# Fitting a helical minibinder to a Babesia tRNA deaminase

How does a small protein cover a surface where oily side chains lie right beside charged ones? Burying a hydrophobic group is usually favorable, but stripping water from a charge is costly unless a partner is waiting. That was the problem posed by this site on tRNA(adenine(34)) deaminase from Babesia. Every structure and binding outcome here came from a computational prediction, and none was measured.

The target sequence: MLNEADIDNFMTAALDEARDALERGEVAVGCVIVDKEKKTIVARAGNSTNQKHNSTWHCEFGAIDTLFSLVPDGKIGANDQANIQAFTSRYALFVTCEPCIMCATALHIVGLTDIYYGCDNEKFGGCGSVLSLHEGYGDFPPLNCHKGIRAEEAIQLLQTFYASGNPKGRYLLLEYNPCPAPESKRHRKLT

The starting minibinder, 85 residues long: GKYRPIDLLGKKGGSKKDILNAFLNYFKRGAELFSELDDLYDEYEEFAESVDLEDDEFTDEEKEELQDLINKYIEKLEELGYYPV

Computed backbone of the complex, before any changes:
Amino acid sequence: MLNEADIDNFMTAALDEARDALERGEVAVGCVIVDKEKKTIVARAGNSTNQKHNSTWHCEFGAIDTLFSLVPDGKIGANDQANIQAFTSRYALFVTCEPCIMCATALHIVGLTDIYYGCDNEKFGGCGSVLSLHEGYGDFPPLNCHKGIRAEEAIQLLQTFYASGNPKGRYLLLEYNPCPAPESKRHRKLT
Amino acid sequence: GKYRPIDLLGKKGGSKKDILNAFLNYFKRGAELFSELDDLYDEYEEFAESVDLEDDEFTDEEKEELQDLINKYIEKLEELGYYPV
């Protein structure tokens, strides 16, 4: 079980990845994946969407990719949720910003369910701010989210990013805003 | 090699329907915030409706189209001054 000092130390490492991303001209978000038994960092990543020229390279995906690279191909078995979950149940994710809707879905799919995050993701957050995918998604287990860890530091790093090249720092400072979305066609689910 | 995020989602137990629904919610949220994203949201809906859900896995063509739509969507958000993470 991770104690308060462990949680603080691992969030420090995630914040360091966010600072590294900021120095690279990326959005200042970072994460680490931790072996809960050994209390060691096994993967770390910062946001890489600009460097990879691929808008889906949020830091969570980079860290997950690194985590799965630690296991020989075929050992876990592709598309076998039970084997994937047995592998990932040992690990926790520490991320400076609430996983977005896309990343929260990915965390469910890969079974990385112990999540520690810093600041809220007001505009796109999938773990409480916009959607509550952490409470359940399809047949996957829920995410166990621990929010608000060093959130003020995470906010300051994002503010620094937006101040350096984006006058819309308002995104980073906003509380949840009610969505003025039209209700008709946009709620259809695929069948 | 390392997985692209789209490859990771499809290879690690995600169903096509679950993945398409997750991105539908993501595109919908952007269109709720910015009318400039309405056309891309509509394009995504058309793409998602065209996917054959009877197949177990996305084809390479489906993966490339999905990736292209996500890239266009996020690039549009960034033009509007929002960098989702």
């Amino acid at each position: 079980m991770l104690n308060e000092a462990d949680i603080d130390n691992f969030m420090t490492a995630a914040l360091d990845e966010a600072r590294d991303a900021l120095e690279r001209g990326e959005v200042a978000v970072g994460c680490v994946i931790v072996d809960k038994e050994k209390k060691t960092i096994v993967a770390r990543a910062g946001n890489s969407t600009n460097q990879k020229h691929n808008s889906t390279w949020h830091c969570e995906f980079g860290a997950i990719d690194t985590l799965f690279s630690l296991v020989p191909d075929g050992k876990i078995g592709a598309n076998d949720q039970a084997n994937i979950q047995a592998f990932t149940s040992r690990y926790a994710l520490f991320v400076t910003c609430e996983p977005c809707i896309m990343c929260a879905t990915a965390l469910h799919i890969v079974g990385l369910t112990d999540i520690y995050y810093g600041c809220d993701n007001e505009k796109f957050g999938g773990c409480g701010s916009v959607l509550s995918l952490h409470e359940g998604y399809g047949d996957f287990p829920p995410l166990n989210c621990h929010k608000g860890i060093r959130a003020e530091e995470a906010i300051q790093l994002l503010q620094t990013f937006y101040a350096s090249g984006n006058p819309k720092g308002r995104y980073l400072l906003l509380e949840y805003n009610p969505c003025p979305a039209p209700e008709s066609k946009r709620h259809r689910k695929l069948t | 090699g390392k997985y692209r995020p789209i490859d990771l989602l499809g290879k690690k137990g995600g169903s096509k329907k679950d993945i398409l629904n997750a991105f539908l919610n993501y595109f919908k949220r952007g269109a709720e915030l910015f009318s400039e994203l309405d056309d891309l949201y509509d394009e995504y809906e058309e793409f998602a409706e065209s996917v054959d859900l009877e197949d177990d896995e996305f084809t390479d063509e489906e993966k490339e189209e999905l990736q292209d739509l996500i890239n266009k969507y996020i690039e549009k958000l960034e033009e509007l001054g929002y960098y989702p993470v």

In each round, a script made one or more swaps in the current lead, the best binder up to that point.

## Helices 1 and 2

Round 1 put glutamate in place of both Leu9 and Asp38. Leu9, on helix 1, rested against the target's Phe61 and Ala106, while Asp38, on helix 3, had no lasting partner. The variant came out far behind in the prediction and could not be placed reliably on the target. Forcing a charge onto a hydrophobic patch was the likely cause, although the swaps were not separated.

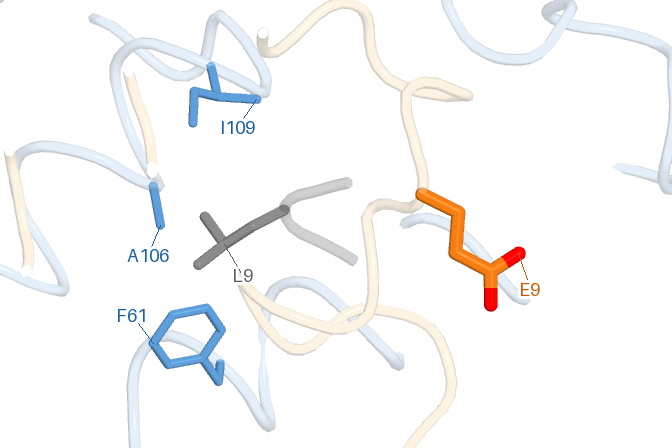
Glutamate (orange) in place of Leu9 (gray), overlaid on the earlier pose, with target Phe61, Ala106 and Ile109 in blue. Only one of the repeated predictions is pictured each time, with dashes for its possible hydrogen bonds; the discussion ignores those that don't recur across predictions.

Round 2 tried glutamate in place of Lys2, phenylalanine in place of Lys12 and lysine in place of Leu24. Lys2 had no regular contact, Lys12 lay against the target's Phe68 and Val110, and Leu24 grazed its Arg188 and Lys189. The set was predicted to be neutral and was not kept. Phe12 added the target's Ile84, but the binder shifted and its Asn71 lost a hydrogen bond, so gain and loss may have cancelled.

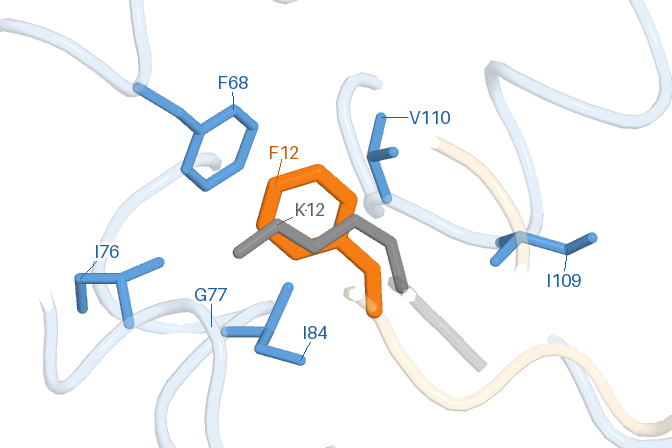
Phenylalanine in place of Lys12, with target Phe68, Ile84 and Val110.

Round 3 brought glutamate in place of Leu8, methionine in place of Leu9 and glutamate in place of Arg29. The leucines had covered the target's Ile64, Phe61 and Ala106. Arg29, on helix 2, stretched along the target's Ile101, Phe124 and Val130 and hydrogen-bonded to its Lys123 backbone. The modelled interface deteriorated sharply, leaving no trustworthy arrangement. Either glutamate could have put an unpaired charge against nonpolar surface.

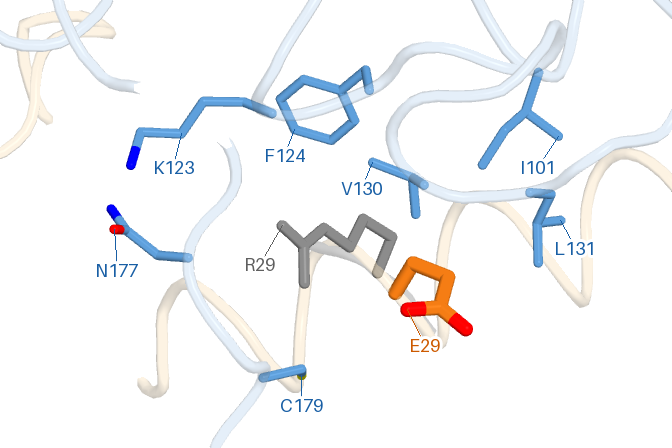
Glutamate in place of Arg29, overlaid on the earlier pose, with target Ile101, Lys123, Phe124 and Val130.

Round 4 put tyrosine in place of that same Arg29 and of Gly81, a loop residue skimming the target's Tyr162 and Lys168. This variant was predicted to bind far worse, and its position on the target was uncertain. A rigid ring may have been unable to copy arginine's long reach and polar tip, or the loop may have needed glycine's flexibility.

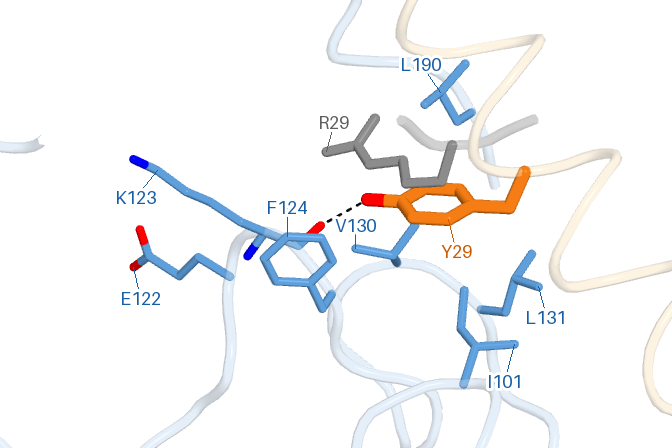
Tyrosine in place of Arg29, with target Ile101, Lys123, Phe124 and Val130.

Round 5 combined threonine in place of Tyr26 with aspartate in place of Asn71. Tyr26, on helix 2, leaned on the target's Cys100 and Phe124, and Asn71, on helix 4, hydrogen-bonded to its Ser55 backbone. The pair was expected to hurt. Asp71 still bonded to that serine, but Thr26 only brushed the target's Ile101 and Met102, and the binder's Arg29 lost hold of target Phe124. Removing the ring plausibly left a gap.

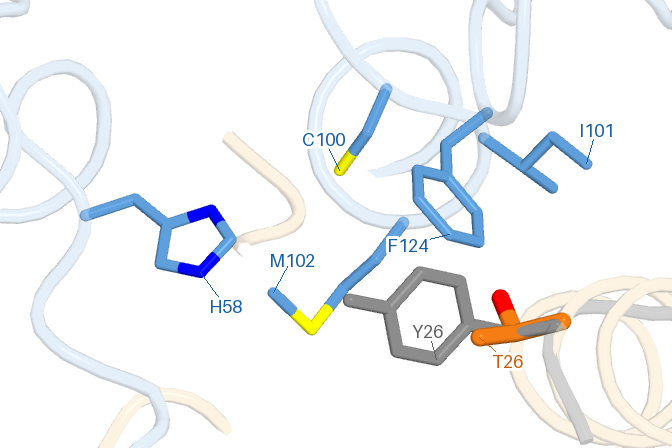
Threonine in place of Tyr26, with target Cys100, Ile101, Met102 and Phe124.

## Around the rim

Round 6 introduced lysine in place of Pro5 and tryptophan in place of Tyr82. Pro5, on helix 1, nestled against the target's Thr56, Trp57 and Phe61, while Tyr82, in the binder's tail, met target Lys123. The variant came out behind in the prediction. Trp82 gained the target's Phe124, but Lys5 lost its Thr56, and the binder moved, drawing Tyr83 off target Tyr162. Either larger side chain might have disturbed the fit.

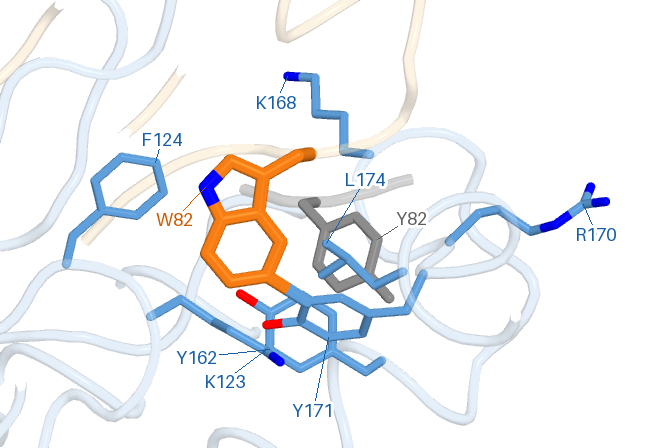
Tryptophan in place of Tyr82, with target Lys123, Phe124 and Tyr162.

Round 7 tested isoleucine in place of Asp38, which had no persistent contact. This lone swap was predicted to be deleterious. Ile38 scarcely reached the target's Pro182, the binder shifted, and its Pro84 left target Phe124. Those contacts offered little explanation for the loss.

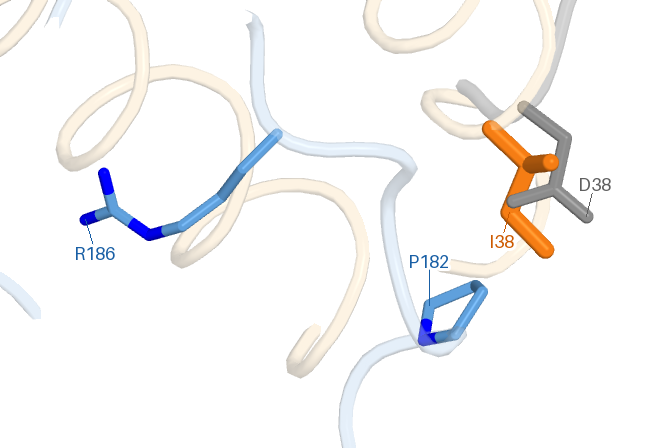
Isoleucine in place of Asp38, with target Pro182 and Arg186.

Round 8, still built on the starting design, used aspartate in place of Ser35 and phenylalanine in place of Ile74. Ser35, on helix 3, had no regular partner, and Ile74, on helix 4, touched the target's Ser55. The modelled interface improved, and this became the current lead. Asp35 formed a salt bridge with the target's Lys185, while Phe74 spanned its Ser55 and Met102. The charge pair, the broader ring or both apparently outweighed some packing lost elsewhere.

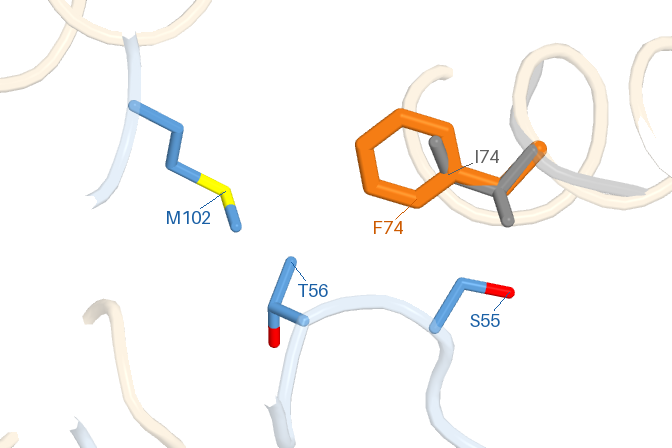
Phenylalanine in place of Ile74, with target Ser55, Thr56 and Met102.

## The hydrophobic center and the tail

Round 9 placed aspartate in place of Phe23 and phenylalanine in place of Val85. Phe23, on helix 2, covered the target's Thr56 and Met102. The terminal Val85 sat against target Val27 and Val29, its backbone hydrogen-bonded to target His58. The pair was predicted to be strongly deleterious, and no dependable complex emerged. A buried carboxylate, an oversized ring in a snug pocket, or both could have been responsible.

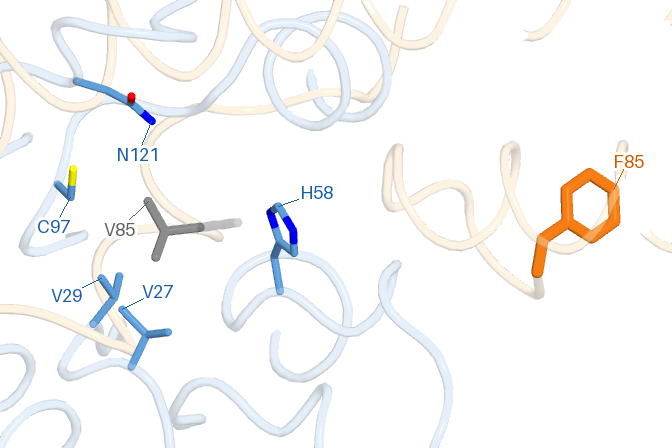
Phenylalanine in place of Val85, overlaid on the earlier pose, with target Val27, Val29, His58 and Cys97.

Round 10 tested methionine in place of Ala22, whose methyl group pointed from helix 2 at the target's Thr105. The variant was predicted to bind better and became the current lead. Met22 kept that contact and extended to the target's Met102. Because it came alone, this swap could take the credit, probably for filling space that alanine had left empty.

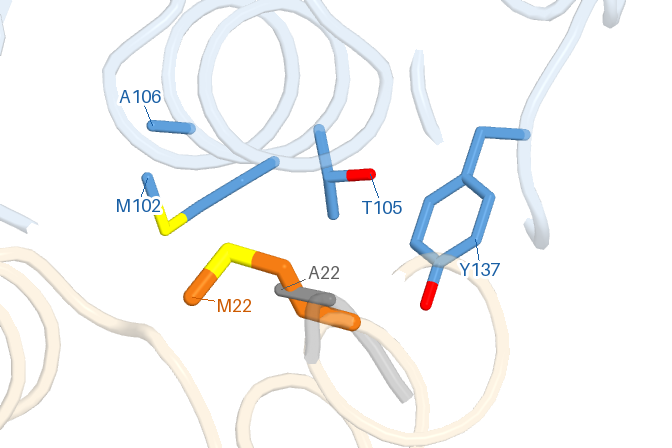
Methionine in place of Ala22, with target Met102, Thr105 and Ala106.

Round 11 moved next door, with tyrosine in place of Phe23, the ring lying on the target's Thr56 and Met102. The prediction was essentially unchanged, and phenylalanine stayed. Tyr23 held the methionine but lost the threonine, while the binder's Asn25 regained contact with target Leu131. The position seemed to tolerate a hydroxyl without profiting from it.

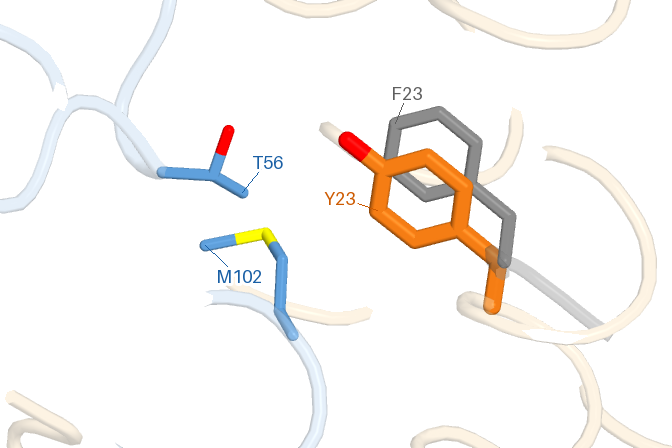
Tyrosine in place of Phe23, with target Thr56 and Met102.

Round 12 brought glutamine in place of Gly10, arginine in place of Lys12 and methionine in place of Asn25. Gly10 had no steady partner, Lys12 by then lay on the target's Phe68 and Ile84, and Asn25 grazed its Ile101, Leu131 and Tyr137. The variant came out ahead in the prediction, and all three swaps entered the current lead.

Met25 settled against the residues that asparagine had grazed and added the target's Leu133. Arg12 stayed on target Phe68 and, along with the binder's Lys11, formed a salt bridge to target Asp73. Gln10 only brushed target Asn79. Better hydrophobic coverage and charge pairing were both plausible reasons, and this round could not separate them.

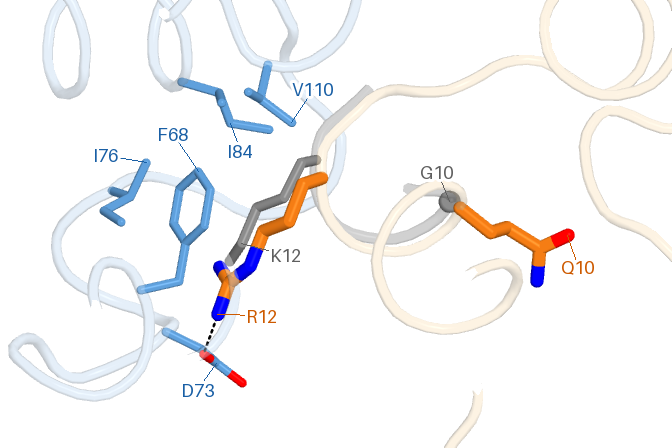
Arginine in place of Lys12 and glutamine in place of Gly10, with target Phe68, Asp73 and Ile84.

Round 13 tried isoleucine in place of Pro84, a tail residue in light contact with the target's His58 and Phe124. The swap was expected to hurt. Yet Ile84 pressed more fully against both, so the contacts did not explain the result. Perhaps proline's constrained backbone had helped to shape the tail.

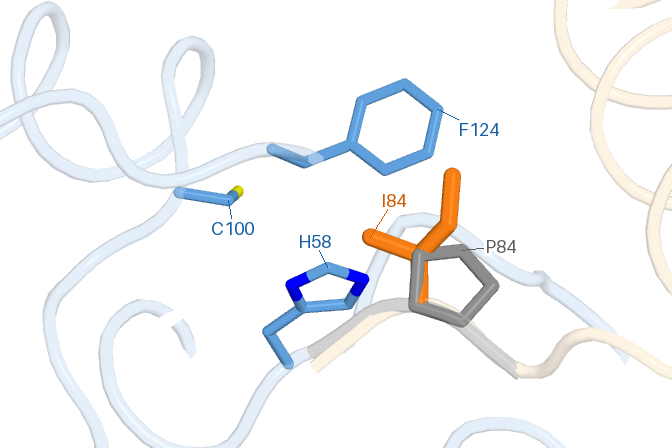
Isoleucine in place of Pro84, with target His58, Cys100 and Phe124.

## The helical faces and their edges

Round 14 combined tryptophan in place of Gly13, glutamate in place of Asp18 and leucine in place of Gln67. Gly13, in the loop after helix 1, skimmed the target's Gln81, Ile84 and Ile109. Asp18 rested on target Ile109 and Phe140, and Gln67 just reached target Asn54 and Thr56. The variant was predicted to bind far worse.

Trp13 lay on target Ile109, Glu18 kept only target Phe140, and Leu67 met target Asn54. The binder shifted, and its Tyr3 lost the hold it had in the current lead on target Trp57 and Asp65, including a hydrogen bond to the latter. Added bulk may have levered the binder out of position.

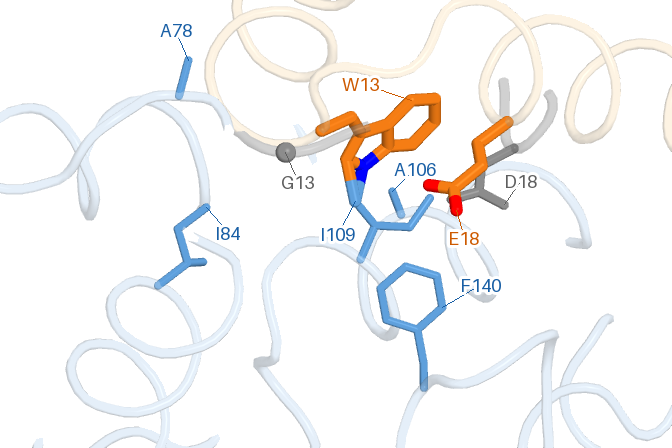
Tryptophan in place of Gly13 and glutamate in place of Asp18, with target Ile84, Ile109 and Phe140.

Round 15 put tyrosine in place of Ala31, which grazed the target's Arg188 from helix 2. The swap was predicted to be neutral and was dropped. Tyr31 merely brushed target His187, while the binder gained contacts at Tyr83 and lost some at Asp18 and Met22. The ring probably sat too far out to bury much surface.

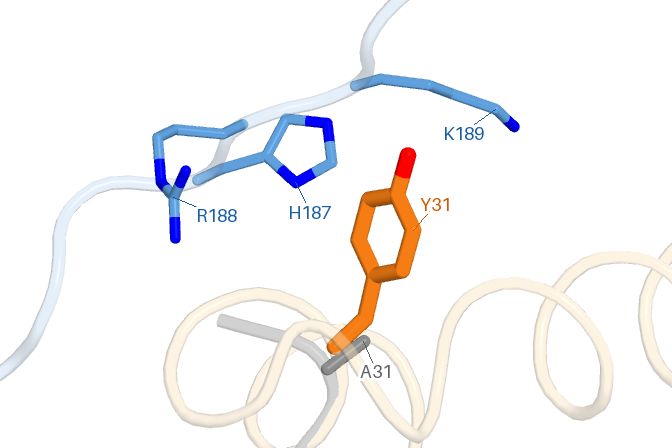
Tyrosine in place of Ala31, with target His187, Arg188 and Lys189.

Round 16 introduced methionine in place of Arg12, phenylalanine in place of Met25 and glutamate in place of Tyr82. On the target, Arg12 had engaged Phe68 and Asp73, Met25 the cluster around Leu131, and Tyr82 the nearby Lys123. The modelled interface deteriorated severely.

Glu82 formed a salt bridge to that lysine, but Met12, lying on target Phe68 and Val110, could not pair with the aspartate. Phe25 kept only target Leu131, and the binder's Tyr3 came away. The new charge pair seemingly could not repay those losses.

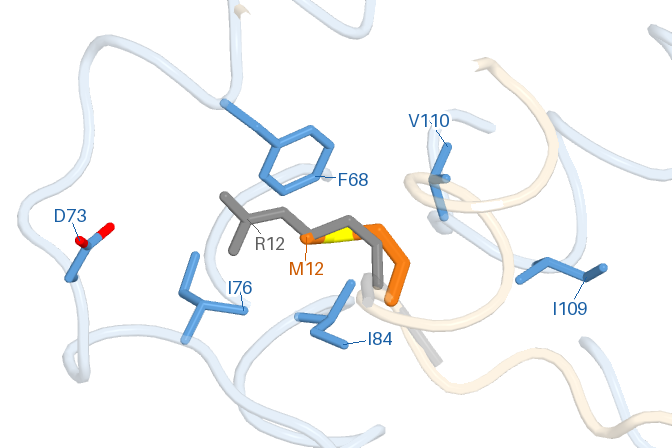
Methionine in place of Arg12, with target Phe68, Asp73 and Val110.

Round 17 used valine in place of Met22 and glutamine in place of Tyr26. Met22 had covered the target's Met102, Thr105 and Ala106, and Tyr26 its Cys100, Ile101, Met102 and Phe124. The pair came out behind in the prediction. Val22 fell short of target Ala106, and the binder's Tyr3 detached. Gln26 hydrogen-bonded to the target's backbone at Ile101 and Met102 but surrendered most of the ring's packing. Polar bonds may have been a poor exchange for buried surface.

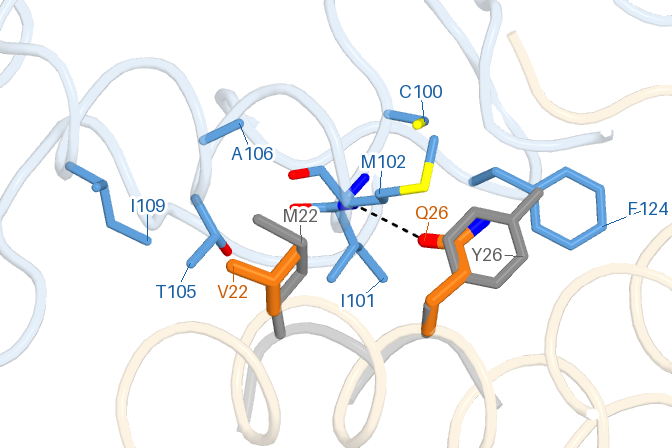
Valine in place of Met22 and glutamine in place of Tyr26, with target Ile101, Met102, Thr105 and Phe124.

Round 18 tried tyrosine in place of Arg12, valine in place of Met22 and leucine in place of Tyr41. Arg12 held the target's Phe68 and Asp73, Met22 covered the patch around its Thr105, and Tyr41, on helix 3, no longer had a regular partner. The set was predicted to bind worse.

Tyr12 spread over target Phe68, Ile84 and Val110 without the salt bridge, Val22 traded target Ala106 for Ile101, and Leu41 found no partner. The binder's Tyr3 again let go. The missing charge or the shorter reach at position 22 could have mattered, though neither was isolated.

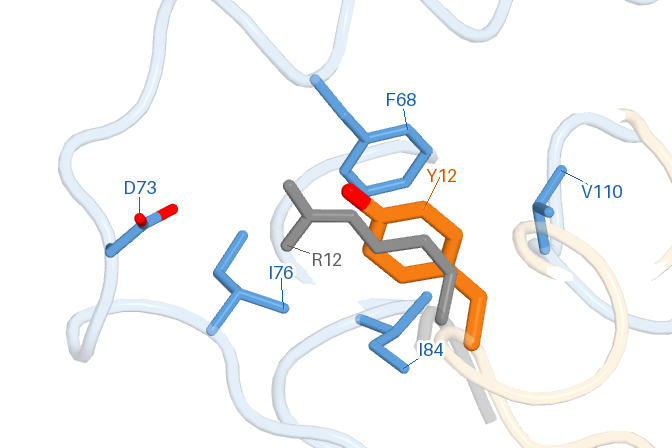
Tyrosine in place of Arg12, with target Phe68, Asp73, Ile84 and Val110.

## The whole interface

The best design was the one from round 12, which came out far ahead of the start in the prediction and had a confidently modelled interface. It carried Gln10, Arg12, Met22, Met25, Asp35 and Phe74.

Its sequence: GKYRPIDLLQKRGGSKKDILNMFLMYFKRGAELFDELDDLYDEYEEFAESVDLEDDEFTDEEKEELQDLINKYFEKLEELGYYPV

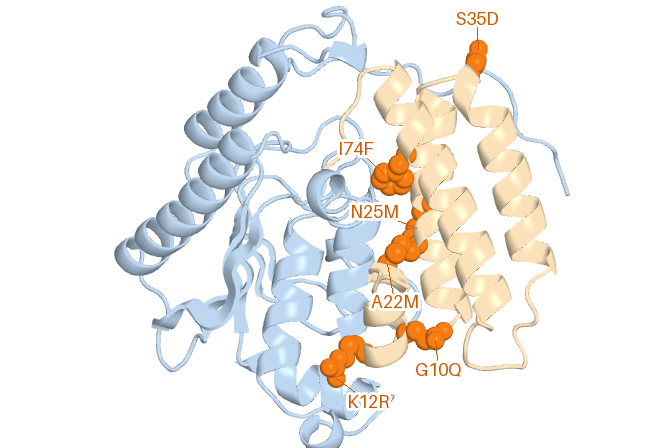
The final complex, with the target pale blue, the binder pale orange and side chains that differ from the start as orange spheres.

So what did this target want? The predictions favored a well-filled hydrophobic face on binder helix 2. Methionine at position 22 had the cleanest evidence. Around it, the preferred design had another flexible nonpolar chain at 25, aromatic rings at 23 and 26, and arginine at 29, whose stem covered nonpolar surface while it bonded to the target's backbone.

On helix 1, the predictions favored keeping Pro5, Leu8 and Leu9, with positive charges at 11 and 12 facing the target's Asp73. Nearby, the binder's Tyr3 lost its contacts in several losing variants, whether as cause or symptom. Phe74 and Asp35 were favored as a pair, the acid lying near target Lys185. The tail fared best unchanged, with Tyr82 and Tyr83 on the target, proline at 84 and a compact valine at 85.

The predictions went against variants that put acids on hydrophobic contacts, shrank positions 22 or 26, replaced Arg29, or added large rings at the loop glycines and the terminus. Most of those swaps came in groups, so the individual warnings remained inferences. Overall, the predictions favored filling nonpolar gaps at the center and pairing charges at the rim, provided the rest of the binder stayed seated.